A tryptophan on one strand of phenolic acid decarboxylase offers its broad ring to a binder, amid a surface of tyrosines, histidines and charged side chains. The starting design against this target is a 63-residue minibinder with three helices. All structures and binding effects here come from computation, not measurement.

Target sequence: MENFIGSHMIYTYENGWEYEIYIKNDHTIDYRIHSGMVAGRWVRDQEVNIVKLTEGVYKVSWTEPTGTDVSLNFMPNEKRMHGIIFFPKWVHEHPEITVCYQNDHIDLMEESREKYETYPKYVVPEFAEITFLKNEGVDNEEVISKAPYEGMTDDIRAGRL

Starting binder: MSERVRELRELIDELAREAGFTDDERDQLIETYLSGIEKGADDRFFEFAIRRLREALEAARRR

The two are predicted to dock like this:
Amino acid sequence: MENFIGSHMIYTYENGWEYEIYIKNDHTIDYRIHSGMVAGRWVRDQEVNIVKLTEGVYKVSWTEPTGTDVSLNFMPNEKRMHGIIFFPKWVHEHPEITVCYQNDHIDLMEESREKYETYPKYVVPEFAEITFLKNEGVDNEEVISKAPYEGMTDDIRAGRL
Amino acid sequence: MSERVRELRELIDELAREAGFTDDERDQLIETYLSGIEKGADDRFFEFAIRRLREALEAARRR
Repeated sequence: MENFIGSHMIYTYENGWEYEIYIKNDHTIDYRIHSGMVAGRWVRDQEVNIVKLTEGVYKVSWTEPTGTDVSLNFMPNEKRMHGIIFFPKWVHEHPEITVCYQNDHIDLMEESREKYETYPKYVVPEFAEITFLKNEGVDNEEVISKAPYEGMTDDIRAGRL
Repeated sequence: MSERVRELRELIDELAREAGFTDDERDQLIETYLSGIEKGADDRFFEFAIRRLREALEAARRR
């Protein structure tokens, strides 16, 4: 299926870290992080820029209240993606501050960005495999609707969620 | 569930000491984690959160 809008994906980096994204519409994503430096974080209604670069290649880019910048290139037909994340220094040093349902703590993220050091940024470029892909339709608020838990990605892959 | 909340608070207290957080920064971190519980958390969320905080504490001690 070539329908990128509505895609619900889990992508697994080489080190086994699992990230989850839902392309809710042509300008909004929800995401949830299951392992890695900021595991436990989940976010809804993140505004993004989405561009089809060529057939089968989609770029999704955004800035976060923390000052983190993200650019992802998805190749769903090849079950592959590349992402680059530009973490502020303070997010790398104290990632735990950002591990929350960020929508309820935007003031804290913005205050932290102003209070702590942004530079030098910690830059992470990485390929990942898309290990789950399903189109869940547009504007589906049930796709990413709660905090991550142990075994959630297994439940998602098995269709139990 | 109150025991899990107490365990979580204790881990955050230790993490804040190791990271050099002020009392206000520690209290904010506690609030952030507890508010996540209110978003539909269950026992599996506590297990996840406890494990992640222990990992963060270990990393802070190595720094």

The binder's second helix runs past the target's Lys115, Leu108, His105 and that tryptophan, Trp42. Its third helix lies against the target loop from Ala147 to Glu150. Mutations are always in the binder, and each variant is compared with the working design, the best so far.

Provided aspartate replaces Glu25 and serine replaces Arg63, the binder's hold is predicted to loosen. Glu25 forms a salt bridge with the target's Lys115 and a hydrogen bond with Tyr116, while terminal Arg63 only grazes the target. Aspartate may be too short for those partners, but the variant has no reliable pose to confirm it.

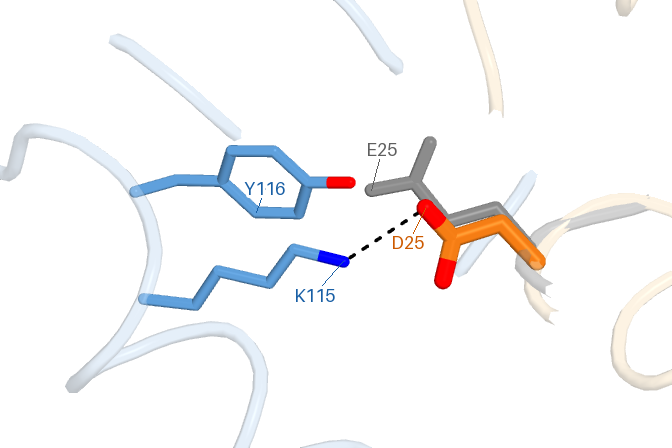
Aspartate in place of Glu25 near the target's Lys115 and Tyr116, with the old side chain gray, the new one orange and target residues blue. Each close-up shows one of several predicted models, with close polar atoms joined by dashes; the text follows the consensus of the predictions, so the two can differ.

With tyrosine in place of Thr32 and histidine in place of Arg44, the predicted grip loosens greatly. Thr32 rests against the target's His105, where a ring may not fit. Arg44 lies on the target's Tyr149 and pairs with Asp155, a role ill suited to shorter, mostly neutral histidine. The new contacts are uncertain.

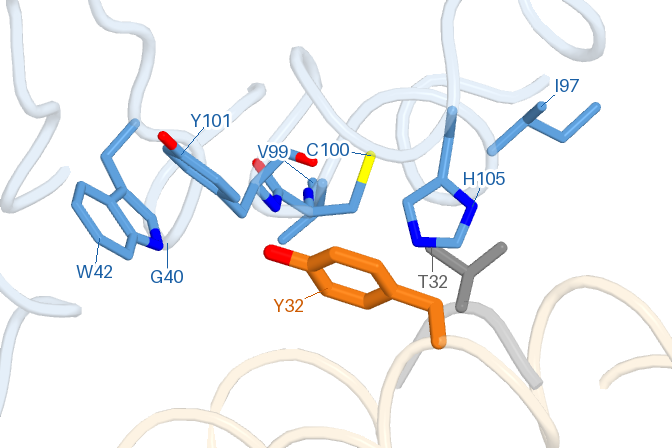
Tyrosine in place of Thr32, overlaid on the earlier pose, with the target's Trp42, Cys100 and His105.

The variant with glycine in place of Ser35 and asparagine in place of Phe48 is computed to bind much worse. Ser35 hydrogen-bonds to the target's His105, and Phe48 fills a patch between the target's His34, Ala39 and Pro148. No dependable pose emerges. Glycine removes the hydroxyl and can weaken a helix, while asparagine gives up hydrophobic surface.

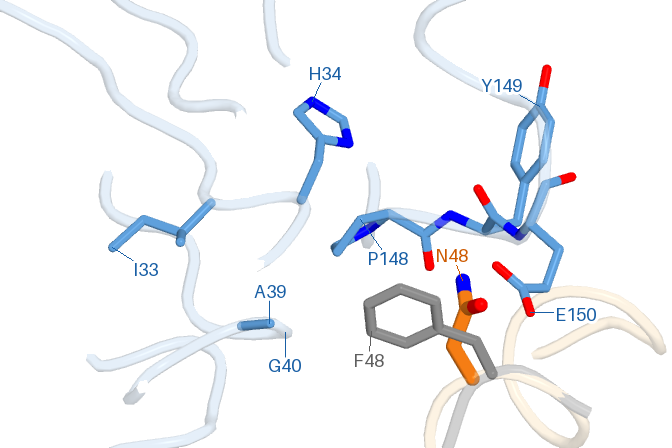
Asparagine in place of Phe48, overlaid on the earlier pose, with the target's His34, Ala39, Pro148 and Tyr149.

Relative to the working design, aspartate in place of Glu25 with leucine in place of Arg52 is predicted to bind worse. Arg52 hydrogen-bonds to the backbone of the target's Gly36, which leucine's side chain cannot do. The pose is again uncertain, and the shortened position 25 may share the blame.

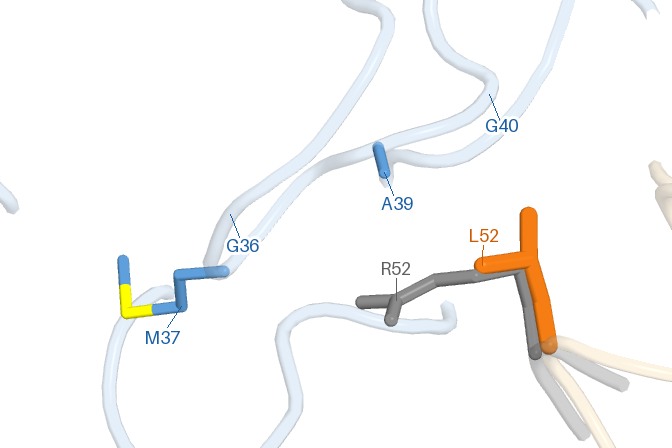
Leucine in place of Arg52 beside the target's Gly36, Met37 and Ala39.

Tyrosines in place of Lys39 and Phe45 yield a tighter predicted binder. Like the lysine, Tyr39 lies against the target's Trp42 and Tyr101, but it trades the Asp104 salt bridge for a hydrogen bond and adds a backbone hydrogen bond with Ala147. A polar-tipped ring plausibly suits these aromatic and acidic neighbours. Tyr45 keeps the contact with the target's Ala147 and may also contribute. This becomes the working design.

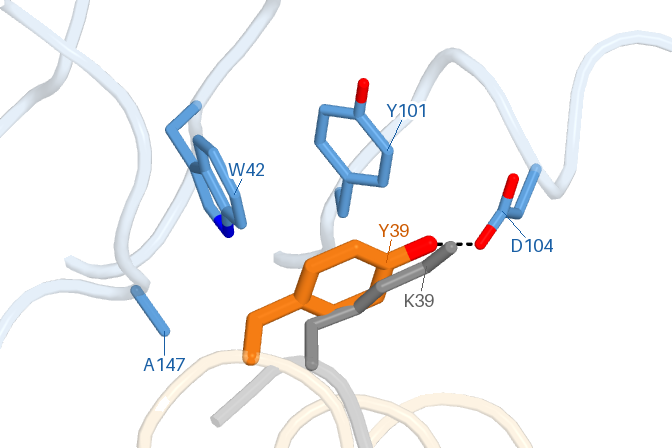
Tyrosine in place of Lys39 with the target's Trp42, Tyr101, Asp104 and Ala147.

According to the prediction, tyrosines in place of Leu15 and Phe21, with lysine in place of Arg44, bind worse than the working design. Tyr15 still meets the target's Glu96, but Tyr21 keeps His94 while losing Glu96 and Ile97. Lys44 no longer pairs with the target's Asp155. Either loss could matter.

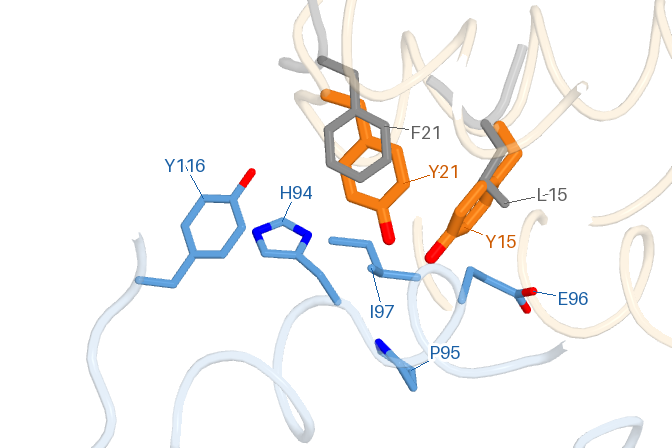
Tyrosines in place of Phe21 and Leu15 near the target's His94, Glu96 and Ile97.

If valines replace Glu25 and Thr32 and lysine replaces Arg44, the hold is expected to loosen sharply. The variant cannot be placed with confidence. Valine cannot reproduce the bonds from Glu25 to the target's Lys115 and Tyr116, and two more-hydrophobic, branched side chains may sit poorly in the second helix.

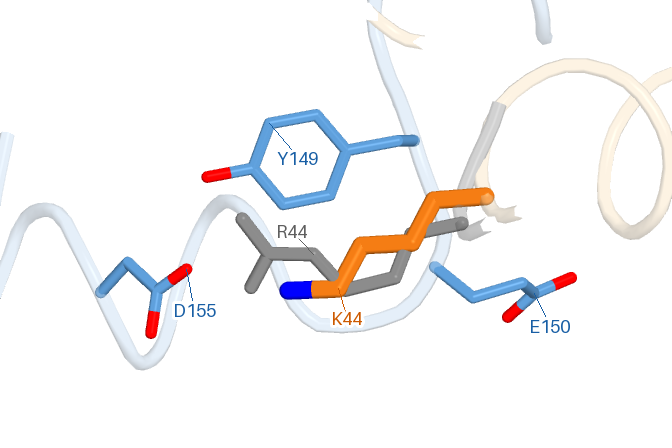
Lysine in place of Arg44 with the target's Tyr149, Glu150 and Asp155.

With valine in place of Thr32 and lysine in place of Arg63, the modelled grip loosens. Val32 touches the target's Cys100 as well as His105, but the binder's Phe21 slips off Ile97, and Lys63 finds no lasting partner. These small shifts do not clearly explain the decline.

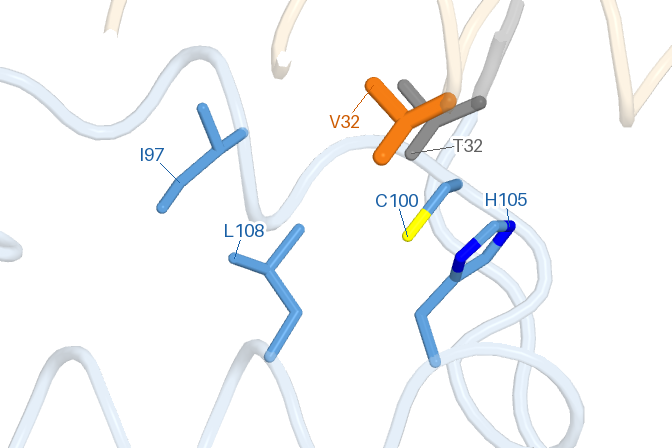
Valine in place of Thr32 among the target's Ile97, Cys100, His105 and Leu108.

The variant with leucine in place of Arg44, glutamine in place of Glu47 and lysine in place of Arg51 is predicted to bind far worse. It has no trustworthy pose. Leucine removes the charge facing the target's Asp155, and lysine may disturb the salt bridge Arg51 makes with Glu150. Glu47 has little contact to lose.

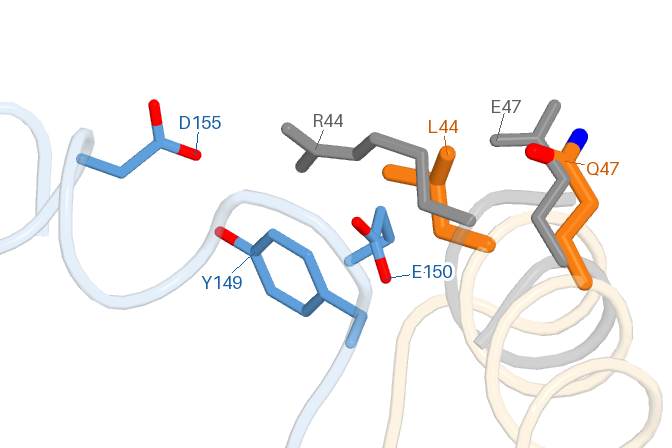
Leucine in place of Arg44 and glutamine in place of Glu47 near the target's Tyr149, Glu150 and Asp155.

Compared with the working design, leucine in place of Glu25 with glutamine in place of Tyr39 is expected to bind about the same. Both new side chains only brush the target. However, the binder's Tyr33 gains a hydrogen bond to the backbone of the target's Glu96, and Glu38 moves away from like-charged Asp104. Such changes may offset the losses, so neither original residue appears indispensable. The working design stays.

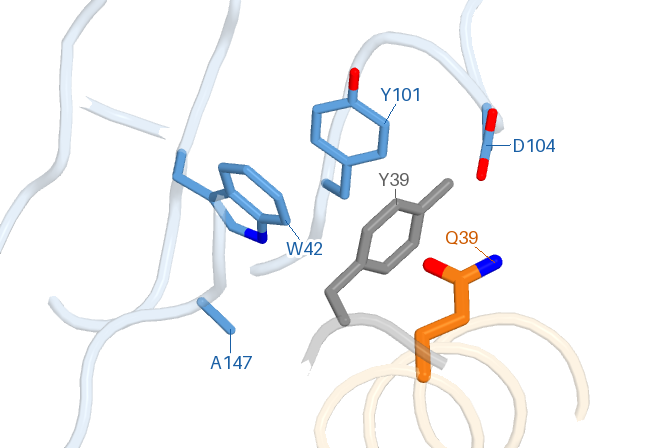
Glutamine in place of Tyr39 with the target's Trp42, Tyr101, Asp104 and Ala147.

Histidine in place of Arg44 with serine in place of Glu47 yields a much looser predicted binder. No convincing pose is available. Histidine again shortens the side chain facing the target's Tyr149 and Asp155, while serine may destabilize the third helix.

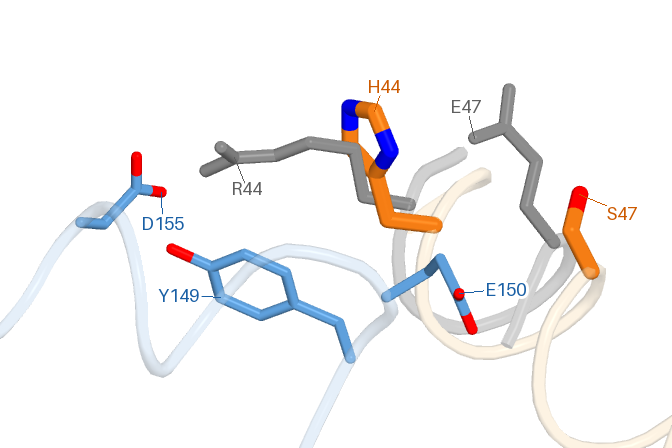
Histidine in place of Arg44 and serine in place of Glu47 near the target's Tyr149, Glu150 and Asp155.

By the prediction, arginine in place of Gln28 binds better than the working design. Glutamine scarcely reaches the target's Leu108, whereas arginine lies along it and forms a salt bridge with Glu111. Its long stem and positive tip seem to match a hydrophobic spot beside an acid. The gain belongs to this lone mutation, which is carried forward.

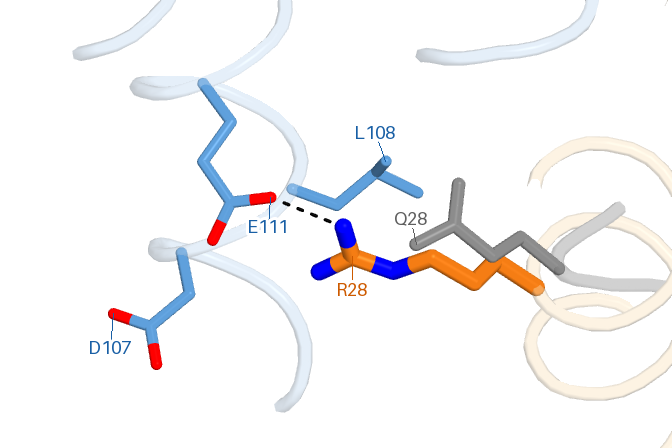
Arginine in place of Gln28 with the target's Asp107, Leu108 and Glu111.

When aspartate replaces Glu31 and methionine replaces Phe48, the hold is predicted to tighten. Position 31 only skims the target's His105 either way. Met48 covers less than the ring did, keeping the target's Pro148 and Tyr149, and Arg44 loses its Asp155 salt bridge. Meanwhile the binder's Tyr45 reaches Trp42, and Tyr33 bonds to the Glu96 backbone. Flexible methionine may let the helices settle differently, though its effect is not isolated. Both mutations join the working design.

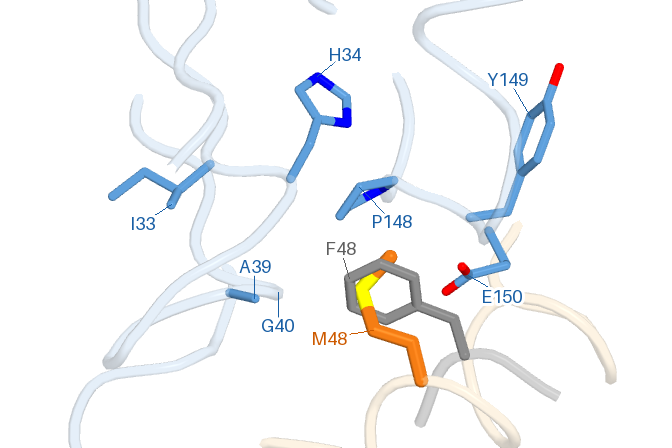
Methionine in place of Phe48 with the target's His34, Ala39, Pro148 and Tyr149.

With isoleucine in place of Leu57, the computed grip loosens greatly. Neither residue makes steady contact with the target. Yet the binder's Tyr33 loses its bond to Glu96 and Tyr45 leaves Trp42 and Pro148, although Arg28 gains a salt bridge with Asp107. Isoleucine's branching near the backbone may disturb how the binder's helices fit together.

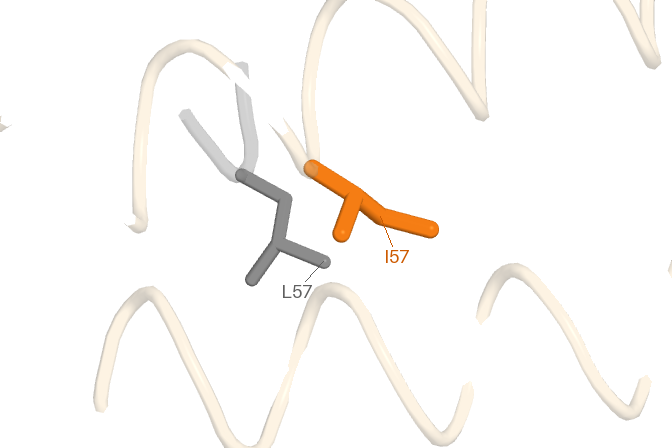
Isoleucine in place of Leu57, with no target residue close enough to be drawn.

The variant with arginine in place of Ala19 and lysine in place of Arg52 is expected to bind worse. Arg19 gains hydrogen bonds to the target's Glu93 backbone and His94, plus a salt bridge with Glu96, while the binder's Phe21 loses His94. Lys52 exchanges contact with the target's Ala39 for hydrogen bonds to the Gly36 and Met37 backbone. Displacing Phe21 may cost more than the new bonds return.

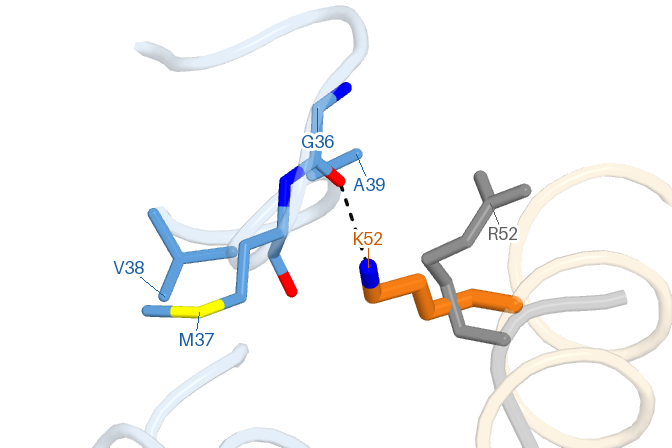
Lysine in place of Arg52 with the target's Gly36, Met37, Val38 and Ala39.

Against the working design, the variant with alanines in place of Thr32 and the binder's Gly36, and lysine in place of Arg52, is predicted to bind better. Ala32 retains the target's Cys100 and His105. Ala36 rests on Trp42, which glycine hardly reached, though Tyr45 loses that contact. Alanine also favors helices, so both may steady the second helix. Lys52 repeats its backbone bonds, suggesting that Arg19 caused the previous decline. All three mutations are kept.

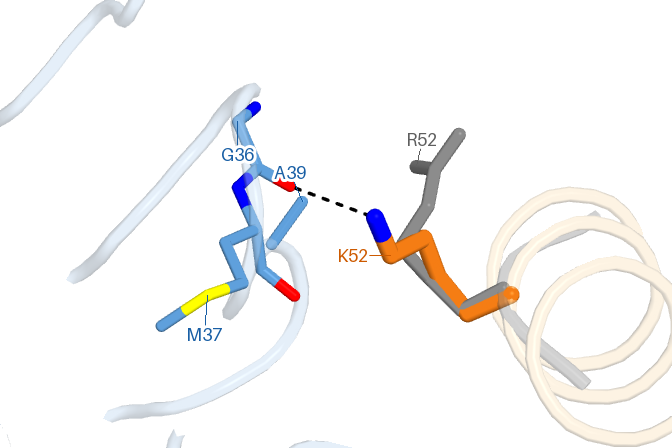
Lysine in place of Arg52 beside the target's Gly36, Met37 and Ala39.

This last variant is the best overall, with a confidently modelled interface and far better predicted binding than the start. It carries Arg28, Asp31, Ala32, Ala36, Tyr39, Tyr45, Met48 and Lys52.

Final binder: MSERVRELRELIDELAREAGFTDDERDRLIDAYLSAIEYGADDRYFEMAIRKLREALEAARRR

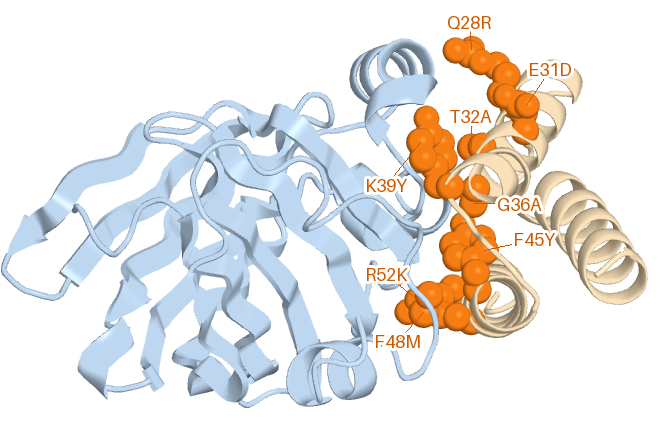
The final complex, with the target pale blue, the binder pale orange and side chains that differ from the start as orange spheres.

The predictions favor a second helix with small side chains at binder positions 32 and 36, against the target's His105 and Trp42. They favor tyrosine at 39 for Trp42, Tyr101 and Asp104, and arginine at 28 for Leu108 and Glu111. On the third helix, the best design offers Tyr45 and Met48 to the target's Pro148 loop, Arg51 to Glu150, and Lys52 to the backbone of Gly36 and Met37. Arg44 is worth keeping on the target's Tyr149, since every variant replacing it fares worse, although none changes it alone.

The clearest thing to avoid is isoleucine in place of the binder's Leu57. Evidence from combined mutations also argues against tyrosine or valine at 32, aspartate at 25, asparagine at 48 and arginine at 19. Extra contacts alone do not ensure better predicted binding; this target seems to reward side chains that let both helices sit closely.